# Substitutions in a minibinder directed at HypA

The target was the hydrogenase maturation factor HypA from Chloroflexota.

Target sequence: MNHRNEIEAARAMLTKVLQHAREHDAAKVNHLHIAIGEIAELDQDLILAHWRDLSKGTLAESAQLHFRAIAADAQCMACFKKYHPEGGEIRCPYCGSYGAKILSGEEFYIESIETEIK

Starting minibinder sequence: QEHLTAYFNGQRFFTPEAVLDYIRSEMGLKVLRVEEKPDRLNITVEDKNGRRRLITVFVRLRV

The two are predicted to dock like this:
């Protein structure tokens, strides 16, 4: 239903990858390894579908995308206990506060790029 | 000895040499050149067919 974040994520990623490929005179992009946080609220299948559409006719058209999940971790700023947010729930399970600092789990970035050199 | 955090092929590495060792031993690729930049390693390799590839591994600040 709401695909705007996944399209924008795929577009931003493609822009960065194509810039990288041109800087290194790549013949094509073979592999992308992508880290995605489990509470980033991004659907991997939708990102891949948008990537395949956006990358048509580019050096990245045939790239394989490999996703790695980053576990969510939060620290309550009221009681300072650390916890794993269940189902994306940020509320501290120990004291009920919503004032947590997210330590990990919201990331989306490229970990590695493999290209074929001309 | 440098400390970094890099993920490559689903594995965590803490030094550039560990990444190179993985590429040589687990992937069976010949490392031709390594360029270390503040935010990445650019590793030129040669496969068994003589084809050259560039593997760029982005690094994160040490933990």
């Amino acid at each position: 239903m709401n695909h705007r974040n996944e399209i924008e994520a795929a577009r931003a990623m493609l822009t960065k990858v194509l810039q990288h490929a041109r800087e290194h005179d790549a013949a094509k992009v073979n592999h992308l390894h992508i880290a995605i946080g489990e509470i980033a609220e991004l659907d991997q299948d939708l990102i891949l579908a948008h990537w395949r559409d956006l990358s048509k006719g580019t050096l990245a058209e045939s790239a394989q995308l490999h996703f790695r999940a980053i576990a969510a971790d939060a620290q309550c700023m009221a009681c300072f206990k650390k916890y794993h947010p269940e189902g994306g729930e940020i509320r501290c399970p120990y004291c009920g506060s919503y004032g947590a600092k997210i330590l990990s789990g919201e990331e989306f970035y490229i970990e590695s790029i493999e290209t074929e050199i001309k | 000895q440098e400390h970094l955090t890099a993920y490559f092929n689903g594995q965590r590495f803490f030094t550039p040499e560990a990444v190179l060792d993985y590429i040589r031993s687990e992937m069976g690729l010949k490392v031709l050149r390594v360029e270390e930049k503040p935010d990445r390693l650019n590793i030129t390799v040669e496969d068994k067919n003589g084809r050259r590839r560039l593997i760029t591994v982005f690094v994160r600040l040490r933990v």

However plausible, the structures and binding effects reported here were computed, not measured.

## Binder strand 5 and its partner strand

The first candidate, p.Arg53Ser + p.Leu54Glu, altered binder strand 5. Arg53 had formed a salt bridge with target Glu114, while Leu54 lay against target His24 and Ile117 and shared a backbone hydrogen bond with Thr115. Binding was modelled for the pair, which weakened it.

Ser53 only grazed target Thr115 and Ile117. Glu54 hydrogen-bonded to His24 but left Ile117, and binder Phe58 gained contact with target Ser112. Losing either the salt bridge or the nonpolar contact could explain the decline. The starting design remained the incumbent, the best so far and the parent of the next candidate.

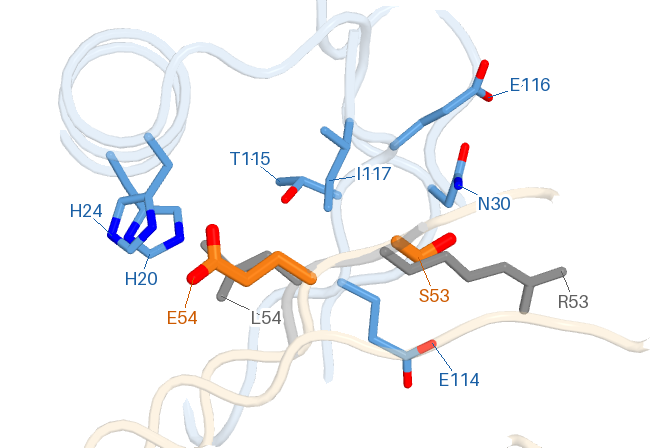
Binder p.Arg53Ser + p.Leu54Glu, with old side chains in gray, new ones in orange, and target residues including His24, Glu114 and Ile117 in blue. Each close-up shows one of several predicted models, with close polar atoms joined by dashes; the text goes by what most predictions agree on, which may be fewer bonds.

In p.Val57Ile + p.Arg60Tyr, the strand 5 valine had brushed target Glu111 and Ser112, and the loop arginine had rested on target Tyr109. When both substitutions entered the incumbent, predicted binding held steady, and neither was kept. Ile57 stayed marginal and Tyr60 made no lasting contact, suggesting that the Tyr109 contact contributed little.

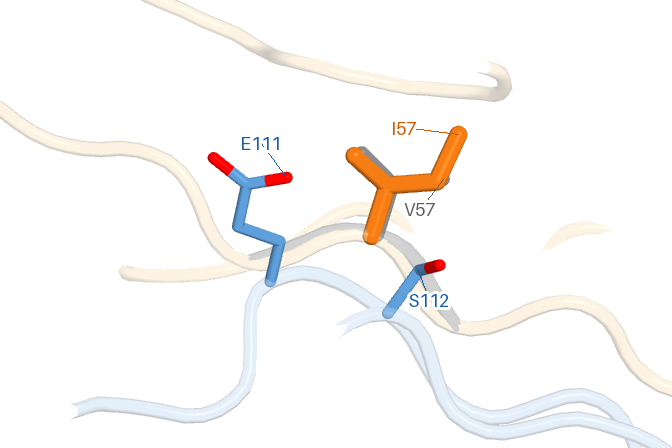
Binder p.Val57Ile beside target Glu111 and Ser112.

The p.Arg52Leu candidate replaced a strand 5 residue that touched target Ile117 and hydrogen-bonded to it backbone to backbone. As a result, predicted affinity was neither gained nor lost, and the incumbent stood. Leucine preserved both interactions, which apparently did not require a positive charge.

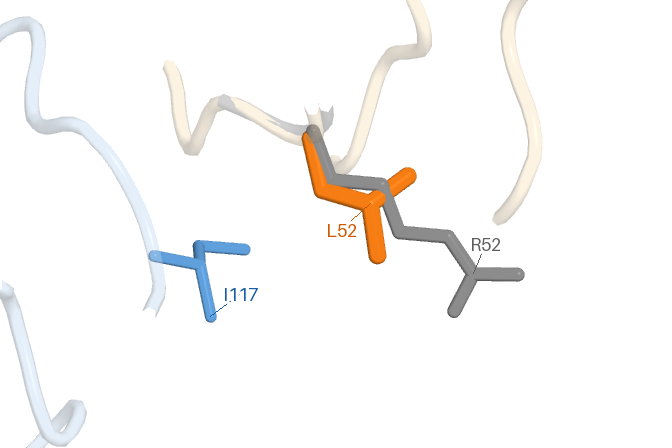
Binder p.Arg52Leu beside target Ile117.

## Binder strand 1 and the His24 contact on the target

On binder strand 1, p.Tyr7Phe removed the hydroxyl from a ring lying against target Arg68 and Glu111. The modelled interaction kept the strength of the incumbent, which stayed in place. Phenylalanine made the same contacts, so the hydroxyl seemed dispensable.

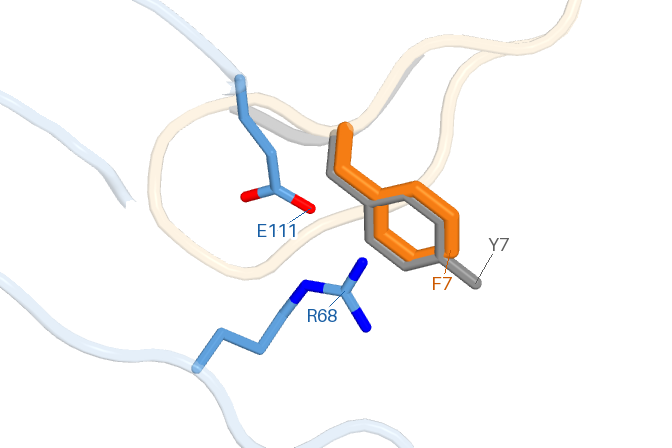
Binder p.Tyr7Phe with target Arg68 and Glu111.

Next, p.Tyr7Ala removed the whole ring from beside target Arg68 and Glu111. This variant was expected to keep the incumbent's affinity and was not adopted. Ala7 still reached Glu111 but not Arg68, and binder Phe8 shifted its contact from target Ser112 to His33. Either the ring added little or that shift compensated.

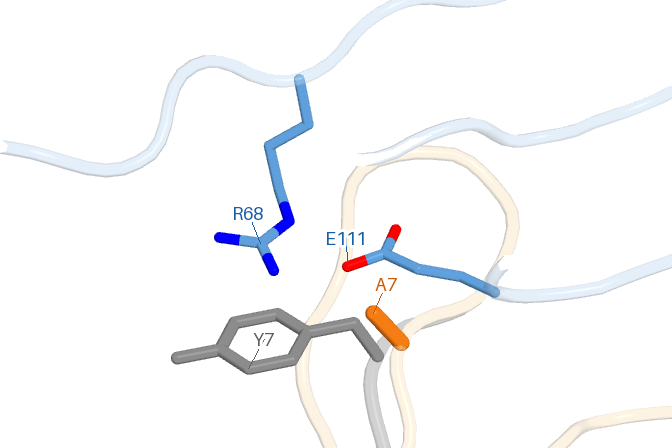
Binder p.Tyr7Ala with target Arg68 and Glu111.

Back on strand 5, p.Leu54His put a polar ring where leucine had met target His24 and Ile117. On evaluation, the substitution hurt predicted binding and was discarded. His54 retained the Ile117 contact and the backbone bond to target Thr115 but lost His24. The rigid imidazole probably fitted this site less well than leucine.

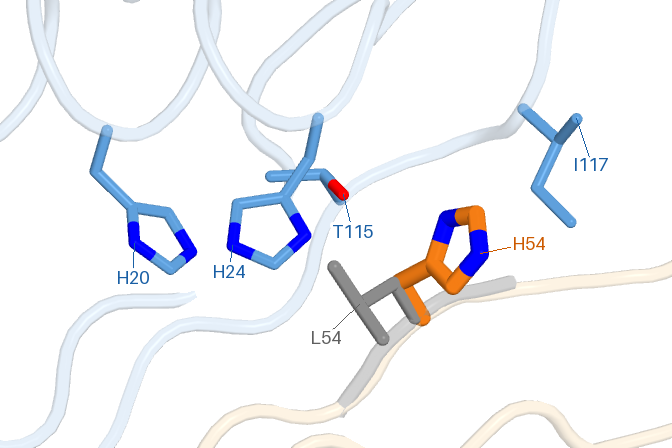
Binder p.Leu54His among target His20, His24, Thr115 and Ile117.

The p.Phe8Leu candidate exchanged a strand 1 ring that lay against target Ser112 for a smaller aliphatic side chain. When it was introduced, predicted binding improved, and the candidate became the incumbent. Leu8 scarcely reached Ser112, and binder Arg60 lost its contact with target Tyr109. These losses did not explain the gain, although leucine may have sat better within the binder's own fold.

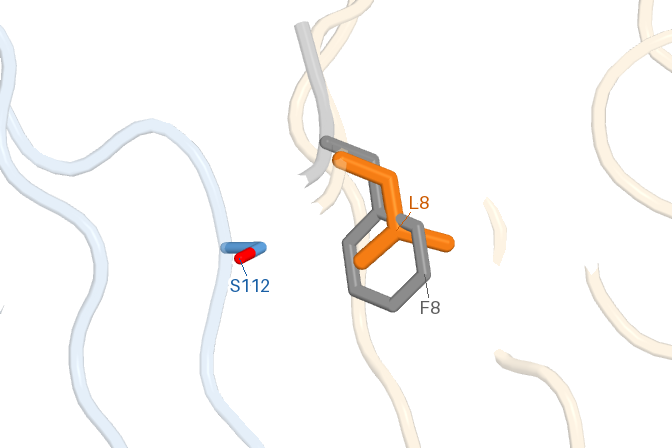
Binder p.Phe8Leu near target Ser112.

## In and around the site at target His20 and His24

In p.Asp21Glu + p.Asn42Asp, the aspartate on binder helix 1 had made no lasting target contact, and the strand 4 asparagine had grazed target His20 and His24. Predicted affinity was lost as a result, and the pair was dropped. Glu21 remained uninvolved, while Asp42 formed a hydrogen bond with His24. The cost of partly burying a charge may have outweighed that bond, but neither substitution was tested alone.

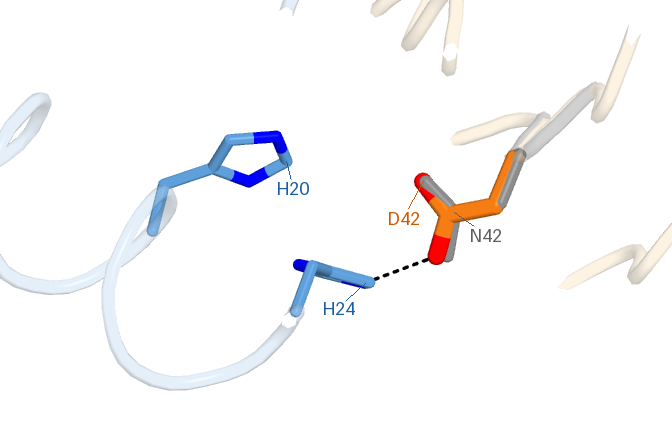
Binder p.Asn42Asp with target His20 and His24.

The p.Thr56Asn candidate altered the middle of strand 5, where threonine had both pressed against and hydrogen-bonded to target His20, with its backbone paired to target Ile113. The modelled interaction lost much of its strength against the incumbent, and threonine was retained.

Asn56 kept the backbone bond but leaned on Ile113 instead of His20. Binder Asn9 lost its hydrogen bond to target His33, and binder Arg53 its salt bridge to Glu114. New contacts from binder Asn42, Phe58 and Arg60 to target His24, Lys16 and Tyr109, respectively, did not compensate. Threonine favors strands and offers both a hydroxyl and a methyl group, a combination that probably suited His20.

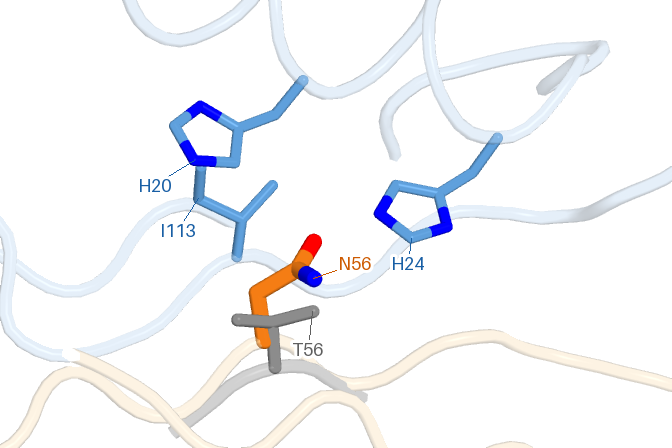
Binder p.Thr56Asn with target His20, His24 and Ile113.

The p.Lys37Phe + p.Leu54His candidate replaced a strand 3 lysine that skimmed target Glu23, along with the leucine against target His24 and Ile117. It was expected to lose a great deal of affinity and was set aside.

Phe37 had no stable target contact. His54 kept leucine's partners this time, and binder Asn42 and Arg60 engaged target His24 and Tyr109. However, binder Arg52 lost its backbone bond to Ile117, and Arg53 its close fit against target Glu114. The end of the strand pairing may have loosened, although the share due to Phe37 was unclear.

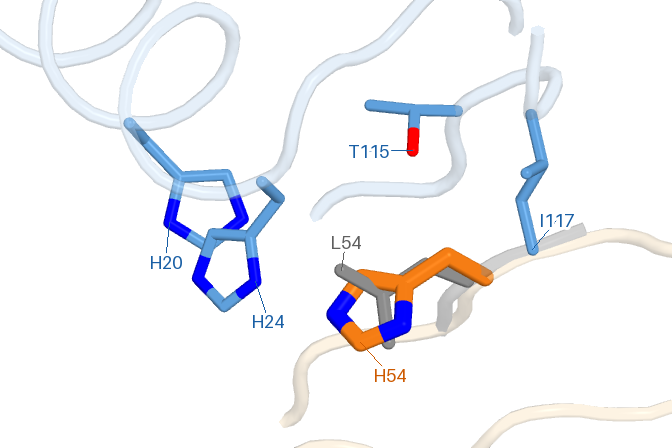
The p.Leu54His component, with target His20, His24, Thr115 and Ile117.

With p.Leu54Ile, the side chain against target His24 and Ile117 kept its size but branched closer to the backbone. Binding was computed for this substitution, which reduced it, so leucine stayed. Isoleucine had the same partners, including the Thr115 backbone, so the difference presumably lay in finer details of shape.

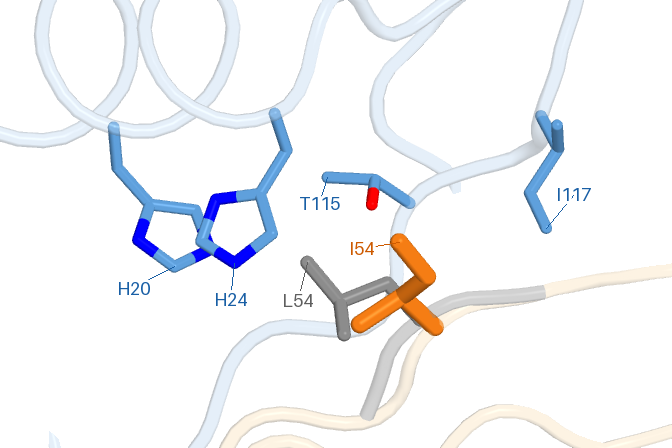
Binder p.Leu54Ile among target His20, His24, Thr115 and Ile117.

The p.Glu2Gln + p.Pro16Ala candidate changed a loop residue and a helix 1 residue, neither in lasting contact with the target. When the pair was introduced, predicted binding improved, and both were carried forward in a new incumbent. Gln2 and Ala16 also stayed off the interface, so contacts offered no explanation. Removing a negative charge or placing alanine in a helix might have helped indirectly.

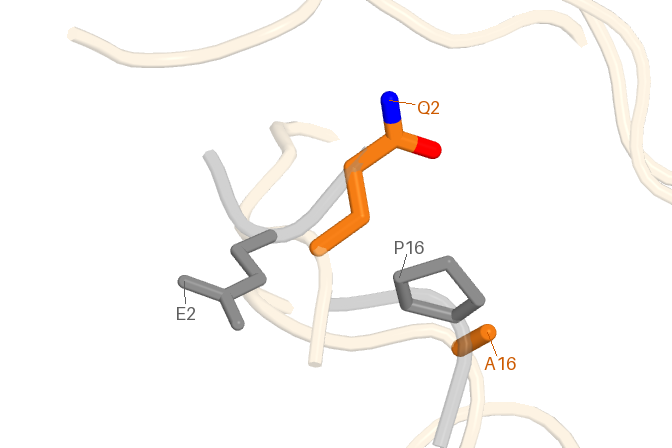
Binder p.Glu2Gln + p.Pro16Ala, with no target residue near enough to be drawn.

In p.Leu54Phe, an aromatic ring replaced the leucine adjoining target His24 and Ile117. Much predicted affinity was lost as a result, and the incumbent stood. Phe54 maintained leucine's contacts, but binder Arg52 no longer rested against Ile117. The larger ring may have crowded this end of the interface.

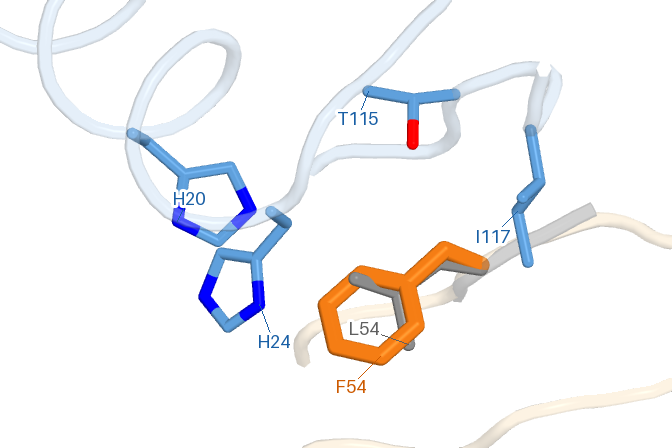
Binder p.Leu54Phe among target His20, His24, Thr115 and Ile117.

## The paired strands and their flanks

The p.Arg53Tyr + p.Val57Gln candidate replaced the arginine bridged to target Glu114 and the valine that lightly touched target Glu111 and Ser112. Its modelled interaction was far weaker than the incumbent's, and it was discarded.

Tyr53 lay against target Glu114 and Glu116 without a salt bridge, Gln57 hydrogen-bonded to the Glu111 backbone, and binder Asn9 lost its bond to target His33. Removing a positive charge beside the glutamates, or a strand-favoring valine, could have been responsible.

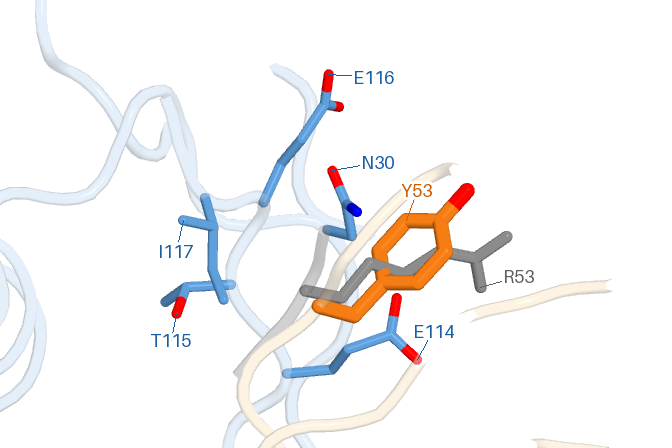
Binder p.Arg53Tyr with target residues including Asn30, Glu114 and Glu116.

The p.Leu54Ala substitution cut the side chain that met target His24 and Ile117 down to a methyl group. The variant was predicted to lose affinity heavily and was not kept. Ala54 held the Thr115 backbone bond and the Ile117 contact but no longer reached His24, and binder Arg53 lost its salt bridge to target Glu114. Leucine's bulk probably helped seat its neighbor as well as fill its own site.

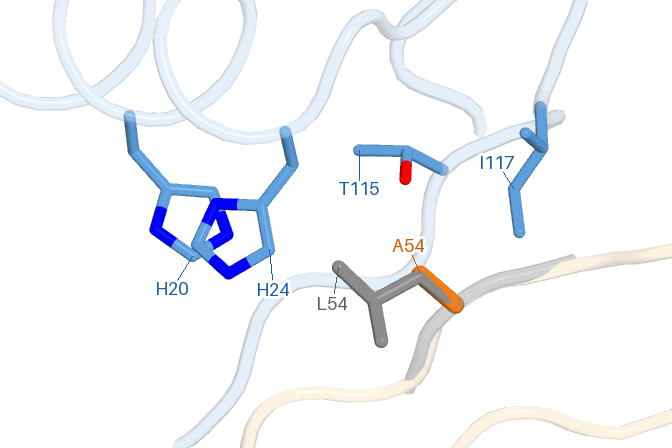
Binder p.Leu54Ala among target His20, His24, Thr115 and Ile117.

On strand 1, p.Leu8Met put a flexible, unbranched side chain where leucine had just reached target Ser112. Evaluation showed that it hurt predicted binding, and Leu8 was retained. Met8 made no persistent target contact, and the hydrogen bond from binder Asn9 to target His33 disappeared. Since leucine outperformed both phenylalanine and methionine with little target contact, position 8 probably acted through local binder structure.

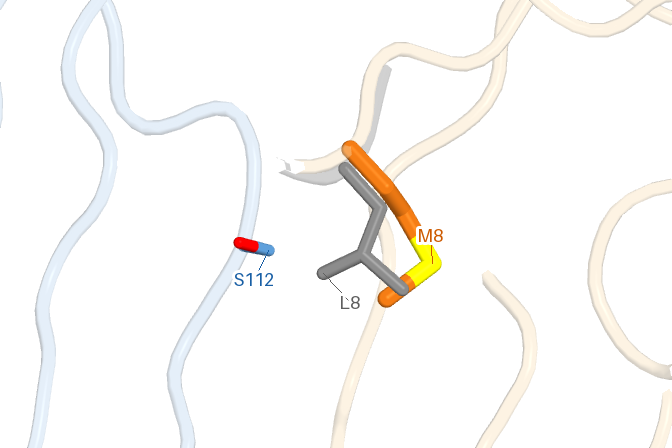
Binder p.Leu8Met near target Ser112.

In p.Phe14Ser + p.Arg53Lys, the loop phenylalanine had made no lasting target contact, whereas the arginine had formed the salt bridge with target Glu114. With both introduced, predicted binding improved, and this candidate became the incumbent.

Ser14 remained off the interface. Lys53 lay along target Glu114 and Glu116 without a defined salt bridge, so that bridge was apparently not essential. Tyrosine had reached the same glutamates in a much poorer candidate, hinting that positive charge mattered. Position 53 was never changed alone, however, and the gain could not be assigned to either substitution.

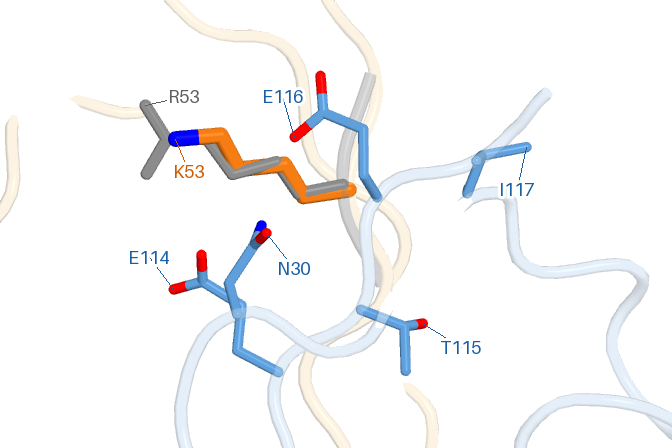
Binder p.Arg53Lys with target residues including Asn30, Glu114 and Glu116.

The p.Asn9Ser + p.Val57Ile candidate shortened the loop residue hydrogen-bonded to target His33 and enlarged the valine bordering target Glu111 and Ser112. Predicted affinity was lost in consequence, and the incumbent stood. Ser9 only brushed His33, while Ile57 remained peripheral. The missing hydrogen bond was a plausible cause, since Ile57 had appeared earlier in a neutral pair.

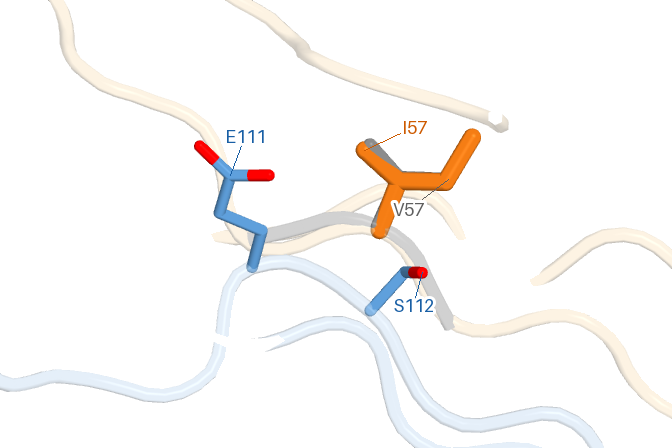
The p.Val57Ile component, beside target Glu111 and Ser112.

The p.Asn9Thr + p.Arg52Ile candidate replaced the same partner of target His33, together with the arginine paired with target Ile117. Its modelled interaction kept about the strength of the incumbent, which was retained. Ile52 preserved the backbone bond and contact with Ile117, while Thr9 hardly touched His33. The His33 hydrogen bond therefore seemed dispensable here, perhaps because threonine or isoleucine offset its loss.

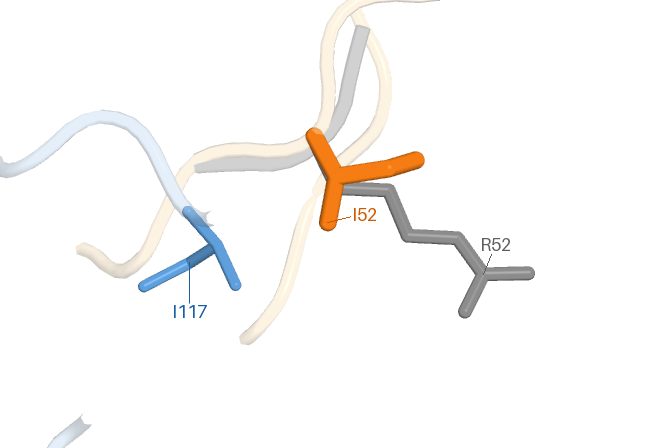
Binder p.Arg52Ile beside target Ile117.

## The interface as a whole

The best design carried p.Glu2Gln + p.Phe8Leu + p.Phe14Ser + p.Pro16Ala + p.Arg53Lys. It was predicted to bind far better than the starting design, and its interface was modelled with confidence.

Final minibinder sequence: QQHLTAYLNGQRFSTAEAVLDYIRSEMGLKVLRVEEKPDRLNITVEDKNGRRKLITVFVRLRV

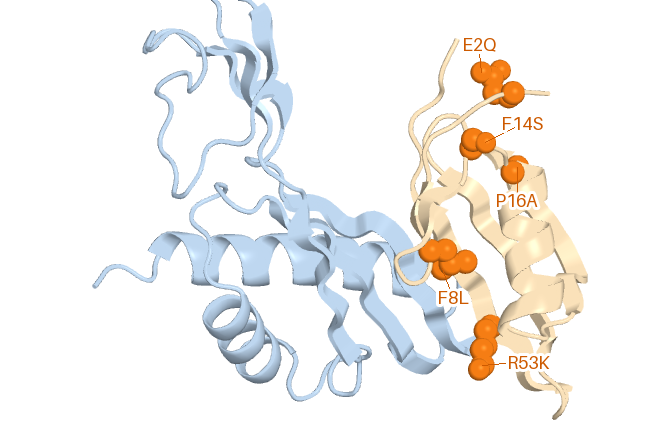
The final complex, with the target in pale blue, the binder in pale orange, and side chains that differ from the start as orange spheres.

The predictions favored a binder strand paired with the target's, with binder residues 52, 54, 56 and 58 bonding through their backbones to target Ile117, Thr115, Ile113 and Glu111. The clearest side-chain preferences faced the target's helical histidines: leucine at binder position 54 against His24, and threonine at 56 against His20. A positive residue at binder position 53 appeared to suit target Glu114 and Glu116, though only paired substitutions supported this. Binder Ile55 and Phe58 also made contacts but were never varied.

Elsewhere on the binder, position 7 tolerated phenylalanine or alanine, and position 52 accepted aliphatic residues. Leucine was preferred at position 8, and candidates with asparagine or threonine at 9 fared better than the one with serine. Some gains arose outside direct contact, whereas an added hydrogen bond guaranteed nothing. Above all, the predictions favored avoiding asparagine at position 56 and smaller, aromatic, polar or differently branched replacements for Leu54.